User: What surface does this 78-residue minibinder cover on its target, the divalent-cation tolerance protein from Enterobacterales?

Target: MIIAYSTAPNEKIANEIAHNLINAKLAACVNLIPQIKSIYHWNNEIIEDNEILMMIKSEKSKQQNLIDTLVKIHPYDTPEVIIIPIESGFKGYLNWIYNSLN

Starting binder: SEYPRLREENRREAARLPLEEQIEARRLYRRLLGSDDPAGLFAAHAAQGRYSPRMYEIVWSAYQIYQAFVAESARARQ

Structure prediction before any mutation:
Amino acid sequence: MIIAYSTAPNEKIANEIAHNLINAKLAACVNLIPQIKSIYHWNNEIIEDNEILMMIKSEKSKQQNLIDTLVKIHPYDTPEVIIIPIESGFKGYLNWIYNSLN
Amino acid sequence: SEYPRLREENRREAARLPLEEQIEARRLYRRLLGSDDPAGLFAAHAAQGRYSPRMYEIVWSAYQIYQAFVAESARARQ
């Protein structure tokens, strides 16, 4: 099982991406965490953005298609897409993720 | 879909802007994506005349490319 993190510029776009991933069976669940502040260097400047954090629950067999789809549909040319393996969790919930995607 | 190709072409054109304009183009694009009135926001920003016409062309094109992709994706699901 995996968690993918990505960001969106606003709730409308985050909702559109989340629904796309759910309907395509690339995610079992997407949590939207509003009003995050993203602080980073870009072109020798420190940039501060207000964004939505997308926490995406999926499985390893979907990983490459999930990444490819996020990059394809995202409004940014270099979107944040990172994968974290789930080491362990409640078996009932992990089984629900698997069954939602299969 | 033409979206990945059009986005890459737009990115290449943006990379040729002066660095100050690359920063502002990115900032304005993200503001347009988050706006309830993107056309009004764009027009007001462009009317200030602070940056090159080319930067504004690139930014608006990027916004339109994405909106066309969203519309195309919605029709494909019908």
């Amino acid at each position: 099982m995996i968690i993918a993190y990505s960001t969106a510029p606003n709730e409308k776009i985050a909702n559109e991406i989340a629904h796309n991933l759910i309907n395509a069976k690339l995610a079992a669940c997407v949590n939207l965490i509003p009003q995050i502040k993203s602080i980073y260097h870009w072109n020798n400047e420190i940039i501060e953005d207000n964004e939505i954090l997308m926490m995406i629950k999926s499985e390893k067999s979907k990983q490459q298609n999930l990444i490819d789809t996020l990059v394809k549909i995202h409004p940014y040319d270099t979107p944040e897409v990172i994968i974290i393996p789930i080491e362990s969790g409640f078996k009932g919930y992990l089984n629900w993720i698997y069954n939602s995607l299969n | 879909s033409e979206y990945p190709r059009l986005r890459e072409e737009n990115r290449r054109e943006a990379a040729r802007l002066p660095l100050e304009e690359q920063i502002e183009a990115r900032r304005l694009y993200r503001r347009l994506l988050g706006s309830d009135d993107p056309a009004g926001l764009f027009a007001a920003h462009a009317a200030q005349g602070r940056y090159s016409p080319r930067m504004y062309e690139i930014v608006w094109s990027a916004y339109q490319i994405y909106q066309a992709f969203v519309a195309e994706s919605a029709r494909a699901r019908q």

Model: It covers the target's H74–D77 loop, neighbouring helix residues I13 and I73, and a strand region around Y40 and W42. Every structure and binding verdict here comes from computation rather than experiment. Each candidate is compared with the reference, the best design so far, and residues are the binder's unless assigned to the target.

User: R7, in helix 1, hydrogen-bonds to the backbone of target V71, H74 and Y76 and rests against target D77. Is R7K predicted to bind less well?

Model: No, comparable binding is predicted, so R7 stays. Lysine loses the contact with target D77 but keeps the backbone bonds, which seem to matter more.

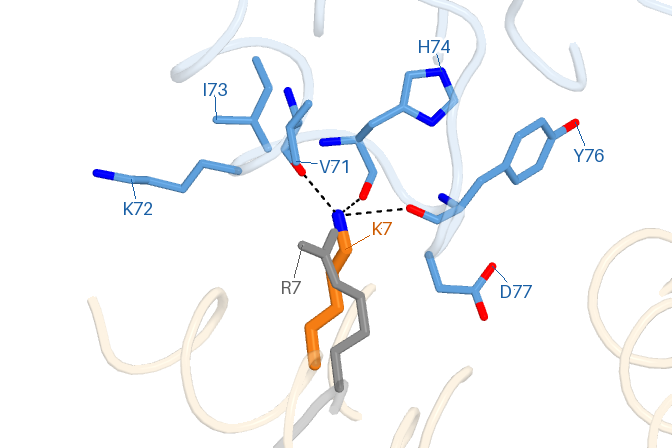
R7K beside target V71, H74, Y76 and D77, with the old side chain gray, the new one orange and target residues blue. These views use one predicted model apiece and draw its polar contacts as dashes; the text follows the consensus of the predictions, so the two can differ.

User: L33, in helix 2, touches target I13 and P75, and its backbone bonds to target N10. F69, in helix 4, meets target I73. I say L33F/F69D impairs recognition. True?

Model: True, as predicted. No reliable pose emerges; crowding at 33 or charge at hydrophobic position 69 could be responsible.

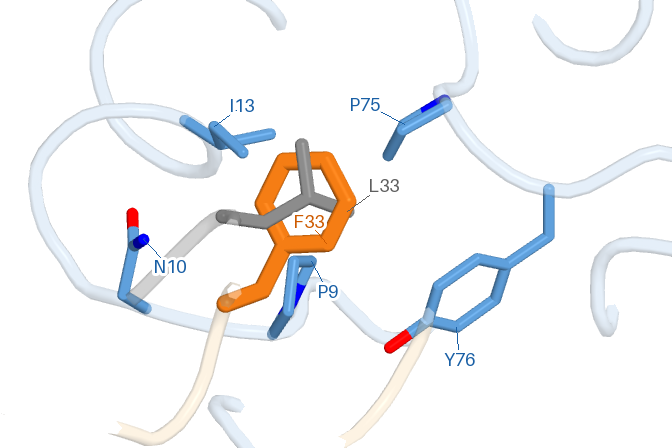
L33F beside target N10, I13 and P75.

User: R11, in helix 1, leans on target D77. Is R11D/L33R, which also replaces that leucine, expected to bind better or worse?

Model: Worse than the reference, by prediction. Its placement is uncertain, but aspartate may repel target D77, and arginine may suit the leucine's nonpolar patch poorly.

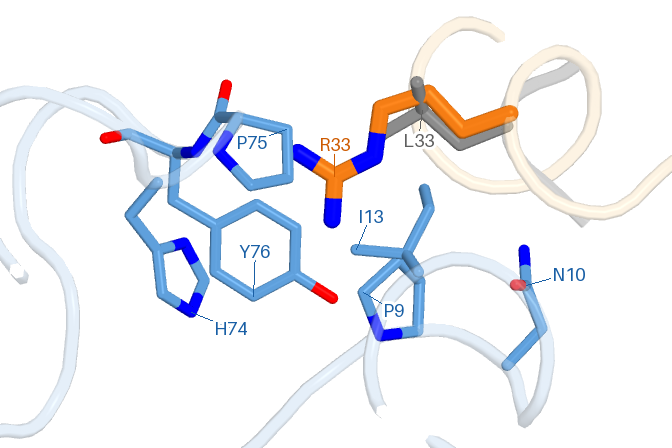
L33R, overlaid on the earlier design's pose, near target I13 and P75.

User: Does R7P, replacing the arginine that grips the target's backbone, reduce modelled binding?

Model: Yes, it reduces predicted binding. The contacts are unresolved, but proline cannot donate those hydrogen bonds and may distort helix 1.

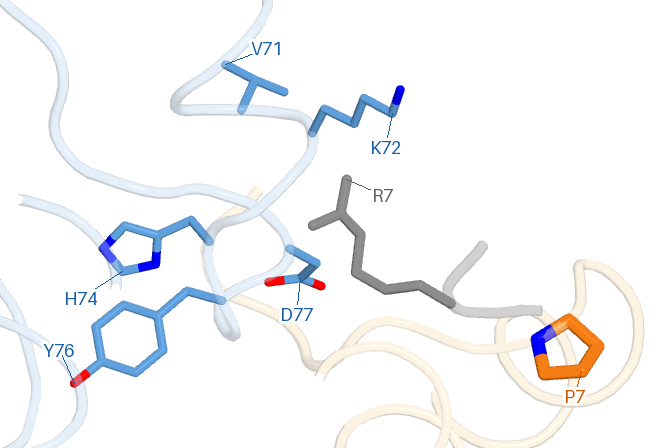
R7P, overlaid on the earlier design's pose, near target V71, H74 and Y76.

User: Q67, in helix 4, has no lasting target contact. Does Q67M retain less computed affinity?

Model: No, it is predicted to hold more and becomes the reference. Methionine lies against target K12, plausibly along its hydrocarbon stem. V70 also reaches that lysine and Y66 engages target I73 and H74, although some hydrogen bonds elsewhere disappear.

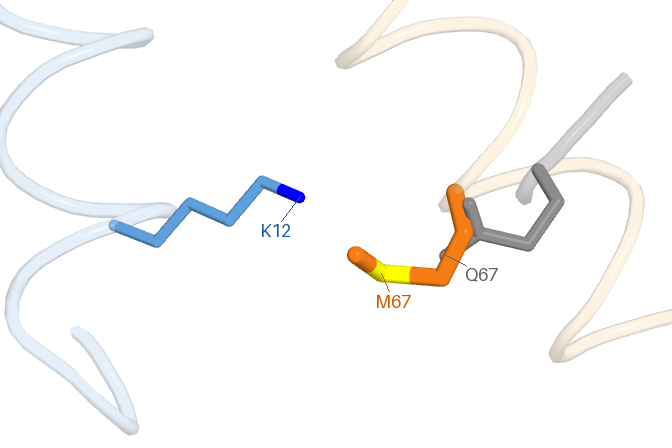
Q67M beside target K12.

User: I23, in helix 2, touches target W42 and N43. Y66, in helix 4, nestles against target I13, H74 and P75 and bonds to target I73's backbone. Is I23N/Y66T expected to bind less well?

Model: Yes, it is predicted to bind much less well, with no dependable pose. Both mutations remove nonpolar surface, so either could contribute.

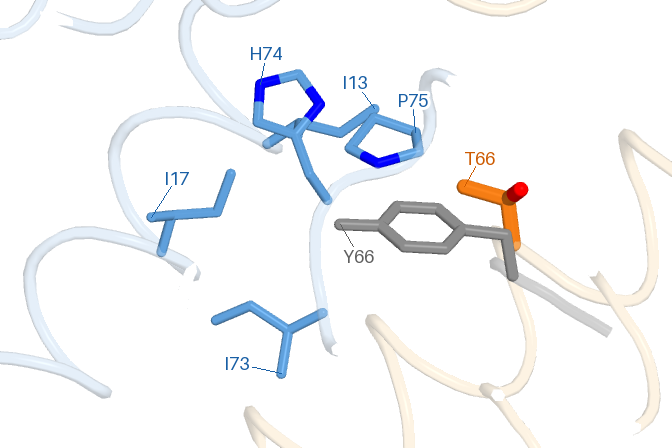
Y66T beside target I13, I73, H74 and P75.

User: L33 now sits against target P9, P75 and Y76, and F69 still meets target I73. Is it true that L33F/F69I impairs recognition?

Model: It is, in the model. F33 contacts target P9, I13 and P75, but I69 only grazes target K72 and I73, and M67 and V70 leave target K12. Looser helix 4 packing may be the cost.

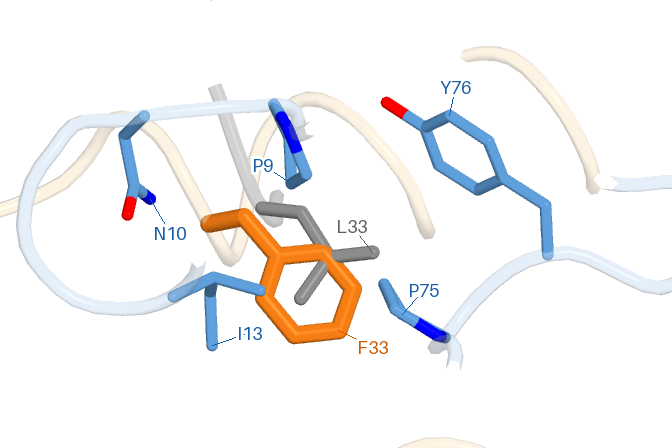
L33F among target P9, I13, P75 and Y76.

User: R11 now forms a salt bridge with target D77. R30, in helix 2, forms one with target D49, bonds to target Y40 and touches target Y76. Is R11L/R30G better or worse?

Model: Far worse in predicted binding, with no trustworthy pose. Both positive charges go, and glycine may also loosen the helix.

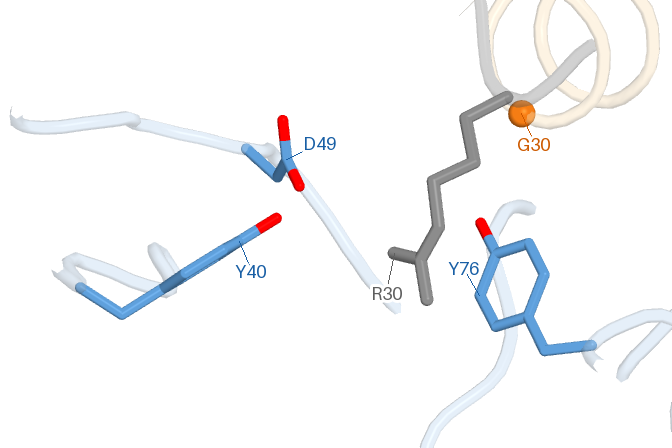
R30G beside target Y40, D49 and Y76.

User: Y29, in helix 2, bonds to target P75's backbone, while V70, in helix 4, touches target K12 and E16. Does Y29M/V70Y reduce predicted binding?

Model: Yes, computed binding falls sharply. The geometry is uncertain; losing a ring at 29 or forcing one in at 70 could explain it.

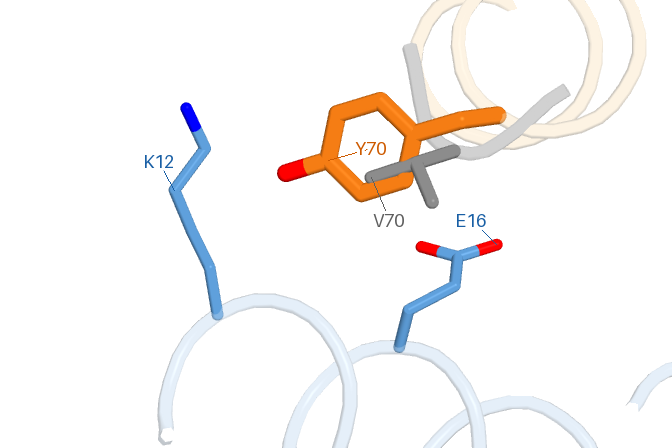
V70Y beside target K12 and E16.

User: S73, in helix 4, just brushes target E16. Does S73M retain less modelled affinity?

Model: No, its predicted affinity is far higher, making it the reference. Methionine settles against target E16, probably spanning a gap that serine leaves open. L33 loses touch with target Y76.

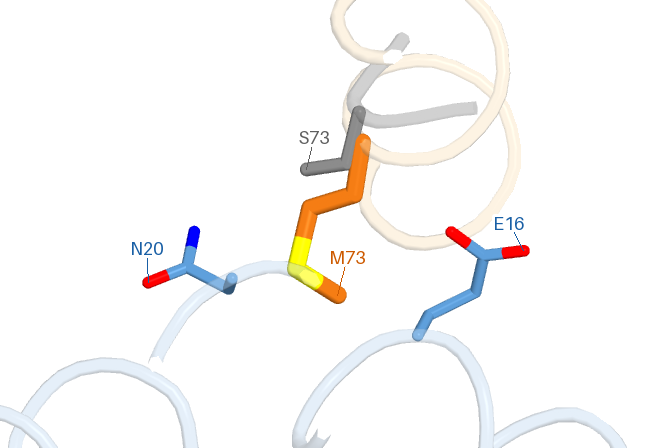
S73M beside target E16 and N20.

User: Is F69W, which enlarges the ring against target I73, expected to bind less well?

Model: Yes, its predicted binding is weaker. Tryptophan touches the same residue, so the contacts do not explain the drop.

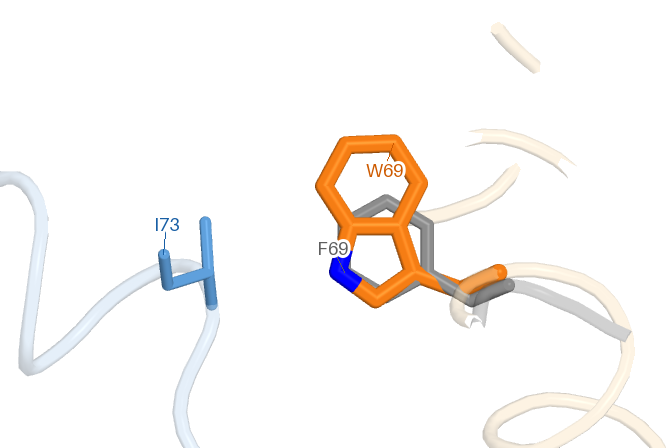
F69W beside target I73.

User: Y29F removes the hydroxyl that bonds to target P75's backbone. That impairs recognition, true or false?

Model: False; predicted recognition stays about level, and the reference keeps Y29. Phenylalanine rests on target P75, suggesting that the ring is enough.

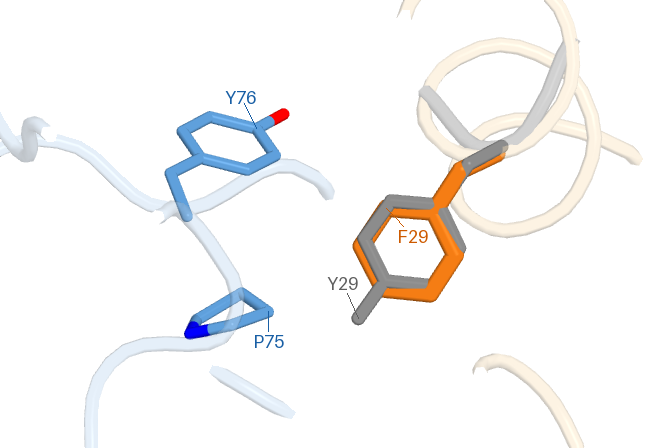
Y29F beside target P75 and Y76.

User: V70 touches target K12 and E16. R77, in helix 4, forms a salt bridge with target E16 and touches target H19. Is V70K/R77Y expected to bind better or worse?

Model: Far worse, the prediction says, with no settled pose. Tyrosine cannot keep the salt bridge, and lysine may repel target K12, but their effects are not separated.

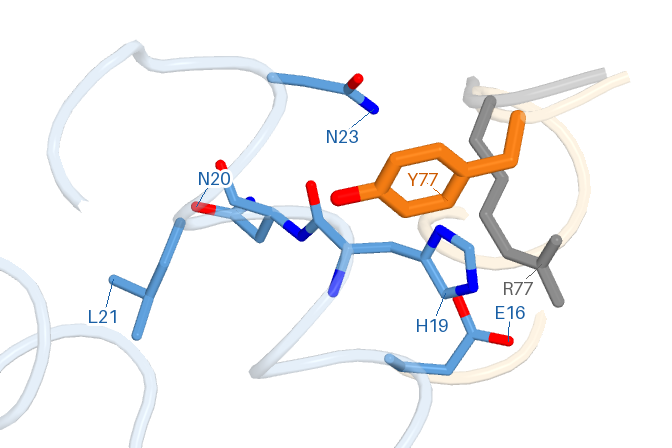
R77Y, overlaid on the earlier design's pose, near target E16 and H19.

User: R7 now bonds to the backbone of target K72, H74 and Y76 and pairs with target D77's charge. Does R7F reduce predicted binding?

Model: Yes, modelled binding drops. Phenylalanine finds no stable contact, and R11 loses its salt bridge too. With lysine tolerated and proline not, this position appears to need a positive hydrogen-bond donor.

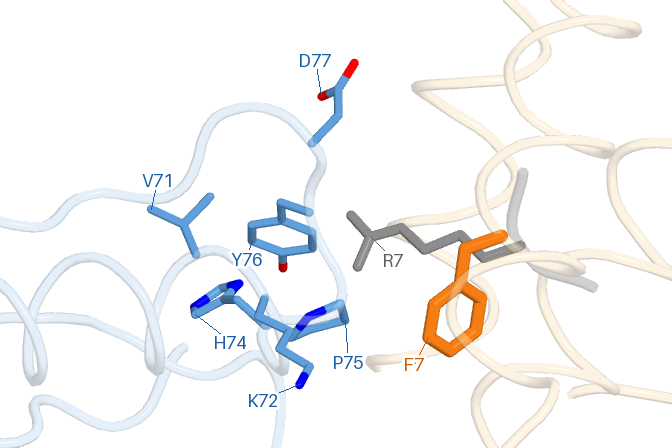
R7F beside target K72, H74, Y76 and D77.

User: Y66 still engages target I13, I73, H74 and P75. Does Y66T alone retain less computed affinity?

Model: Yes, far less by prediction. Threonine merely skims target P75, and new contacts from Y3 and P4 do not compensate. The tyrosine probably fills the space between the target's helix and loop, and its loss could suffice to explain I23N/Y66T.

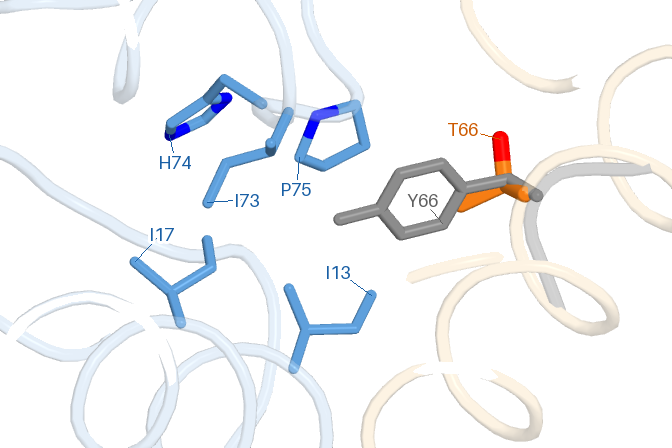
Y66T among target I13, I17, I73, H74 and P75.

User: R26, in helix 2, rests on target W42, while Q64, in helix 4, has no persistent target contact. Is R26E/Q64E predicted to bind less well?

Model: No, better binding is expected, and this candidate becomes the reference. E26 still touches target W42, despite sitting near the like-charged target D77, and E64 has no steady partner. Y29, R30 and L33 gain packing on target P75, W42 and I13 respectively, while R30 loses its polar contacts and M67 leaves target K12. The repacking may help, but neither mutation earns the credit alone.

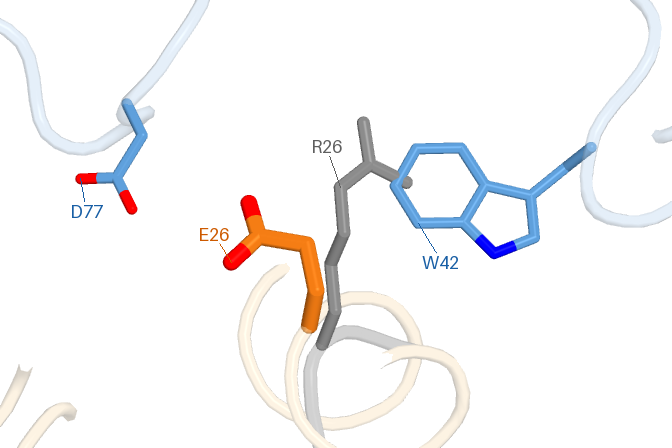
R26E beside target W42 and D77.

User: With E26 against target W42 and F69 against target I73, I say E26P/F69D impairs recognition. True?

Model: True, and the predicted loss is large. Proline still touches target W42, but aspartate makes no lasting contact. Lost hydrophobic packing and a strained helix 2 may both contribute.

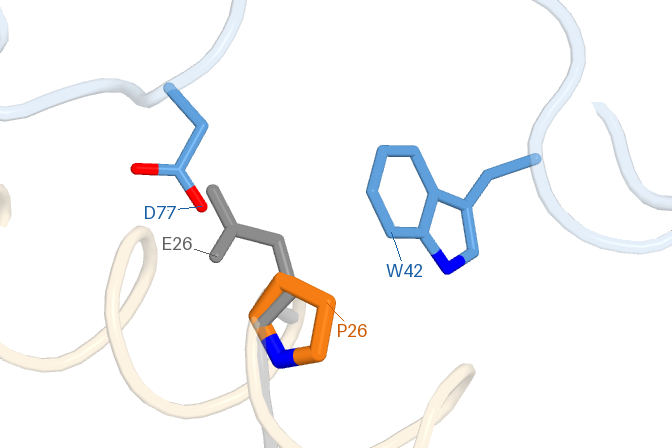
E26P beside target W42 and D77.

User: R11 lies against target D77 and forms a salt bridge with it. Is R11Q better or worse?

Model: Neither; predicted binding is about the same, so R11 stays. Glutamine touches and hydrogen-bonds to target D77, suggesting that the charge is dispensable.

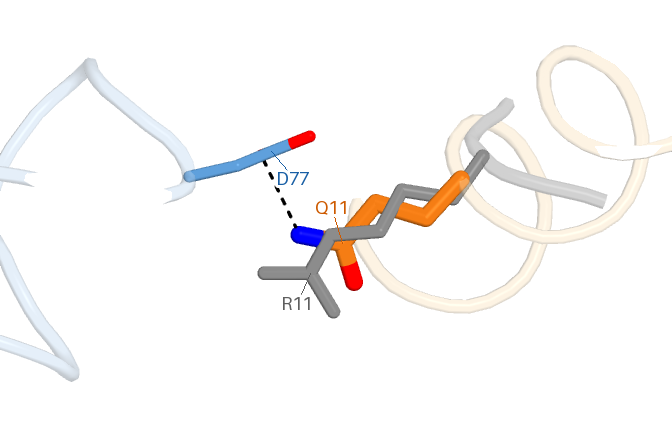
R11Q beside target D77.

User: R30 now lies against target W42 and Y76. Does R30L reduce predicted binding?

Model: Yes, it reduces computed binding. Leucine keeps only target Y76, and R11 and L33 lose some packing. Arginine's reach across both rings probably matters.

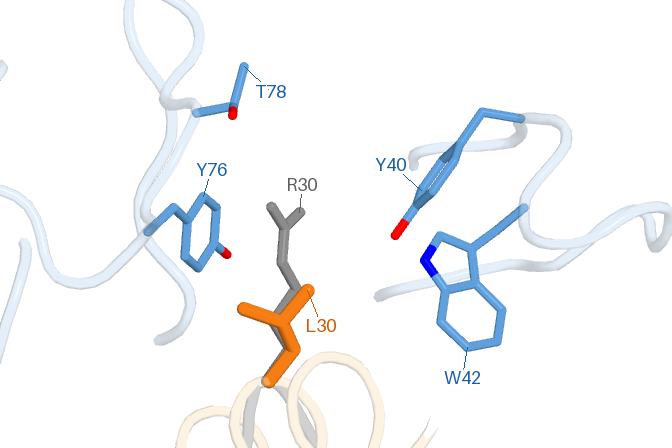
R30L beside target Y40, W42 and Y76.

User: Which design ranks best overall?

Model: The one carrying R26E/Q64E/Q67M/S73M. It is predicted to bind far better than the start, with a confidently modelled interface.

Its sequence: SEYPRLREENRREAARLPLEEQIEAERLYRRLLGSDDPAGLFAAHAAQGRYSPRMYEIVWSAYEIYMAFVAEMARARQ

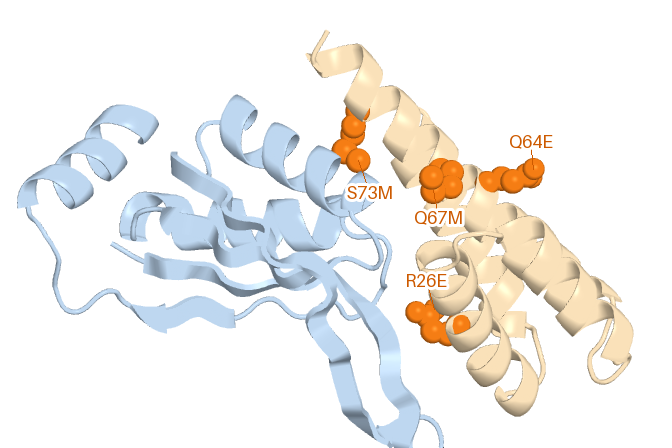
The whole final complex, with the target pale blue, the binder pale orange and side chains that differ from the start as orange spheres.

User: What does this target want from a binder?

Model: The predictions favor hydrophobic cover around target I13, I73 and P75. Tyrosine at 66 has the clearest support, alongside phenylalanine at 69, either tyrosine or phenylalanine at 29 and, judging only from paired mutations, leucine at 33. The target's loop suits arginine or lysine at 7 for its backbone, and arginine or glutamine at 11 for its D77. A long arginine at 30 spans target W42 and Y76.

Along the target helix bearing K12 and E16, they favor methionine at 67 and especially 73, although M67's direct contact does not persist. V70 and R77 also meet this helix, and replacing both together is costly. The glutamates at 26 and 64 are supported only as a pair.

They argue against proline or phenylalanine at 7, threonine at 66, leucine at 30 and tryptophan at 69. Less certainly, they discourage charges at 33 or 69, and glycine or proline within helix 2.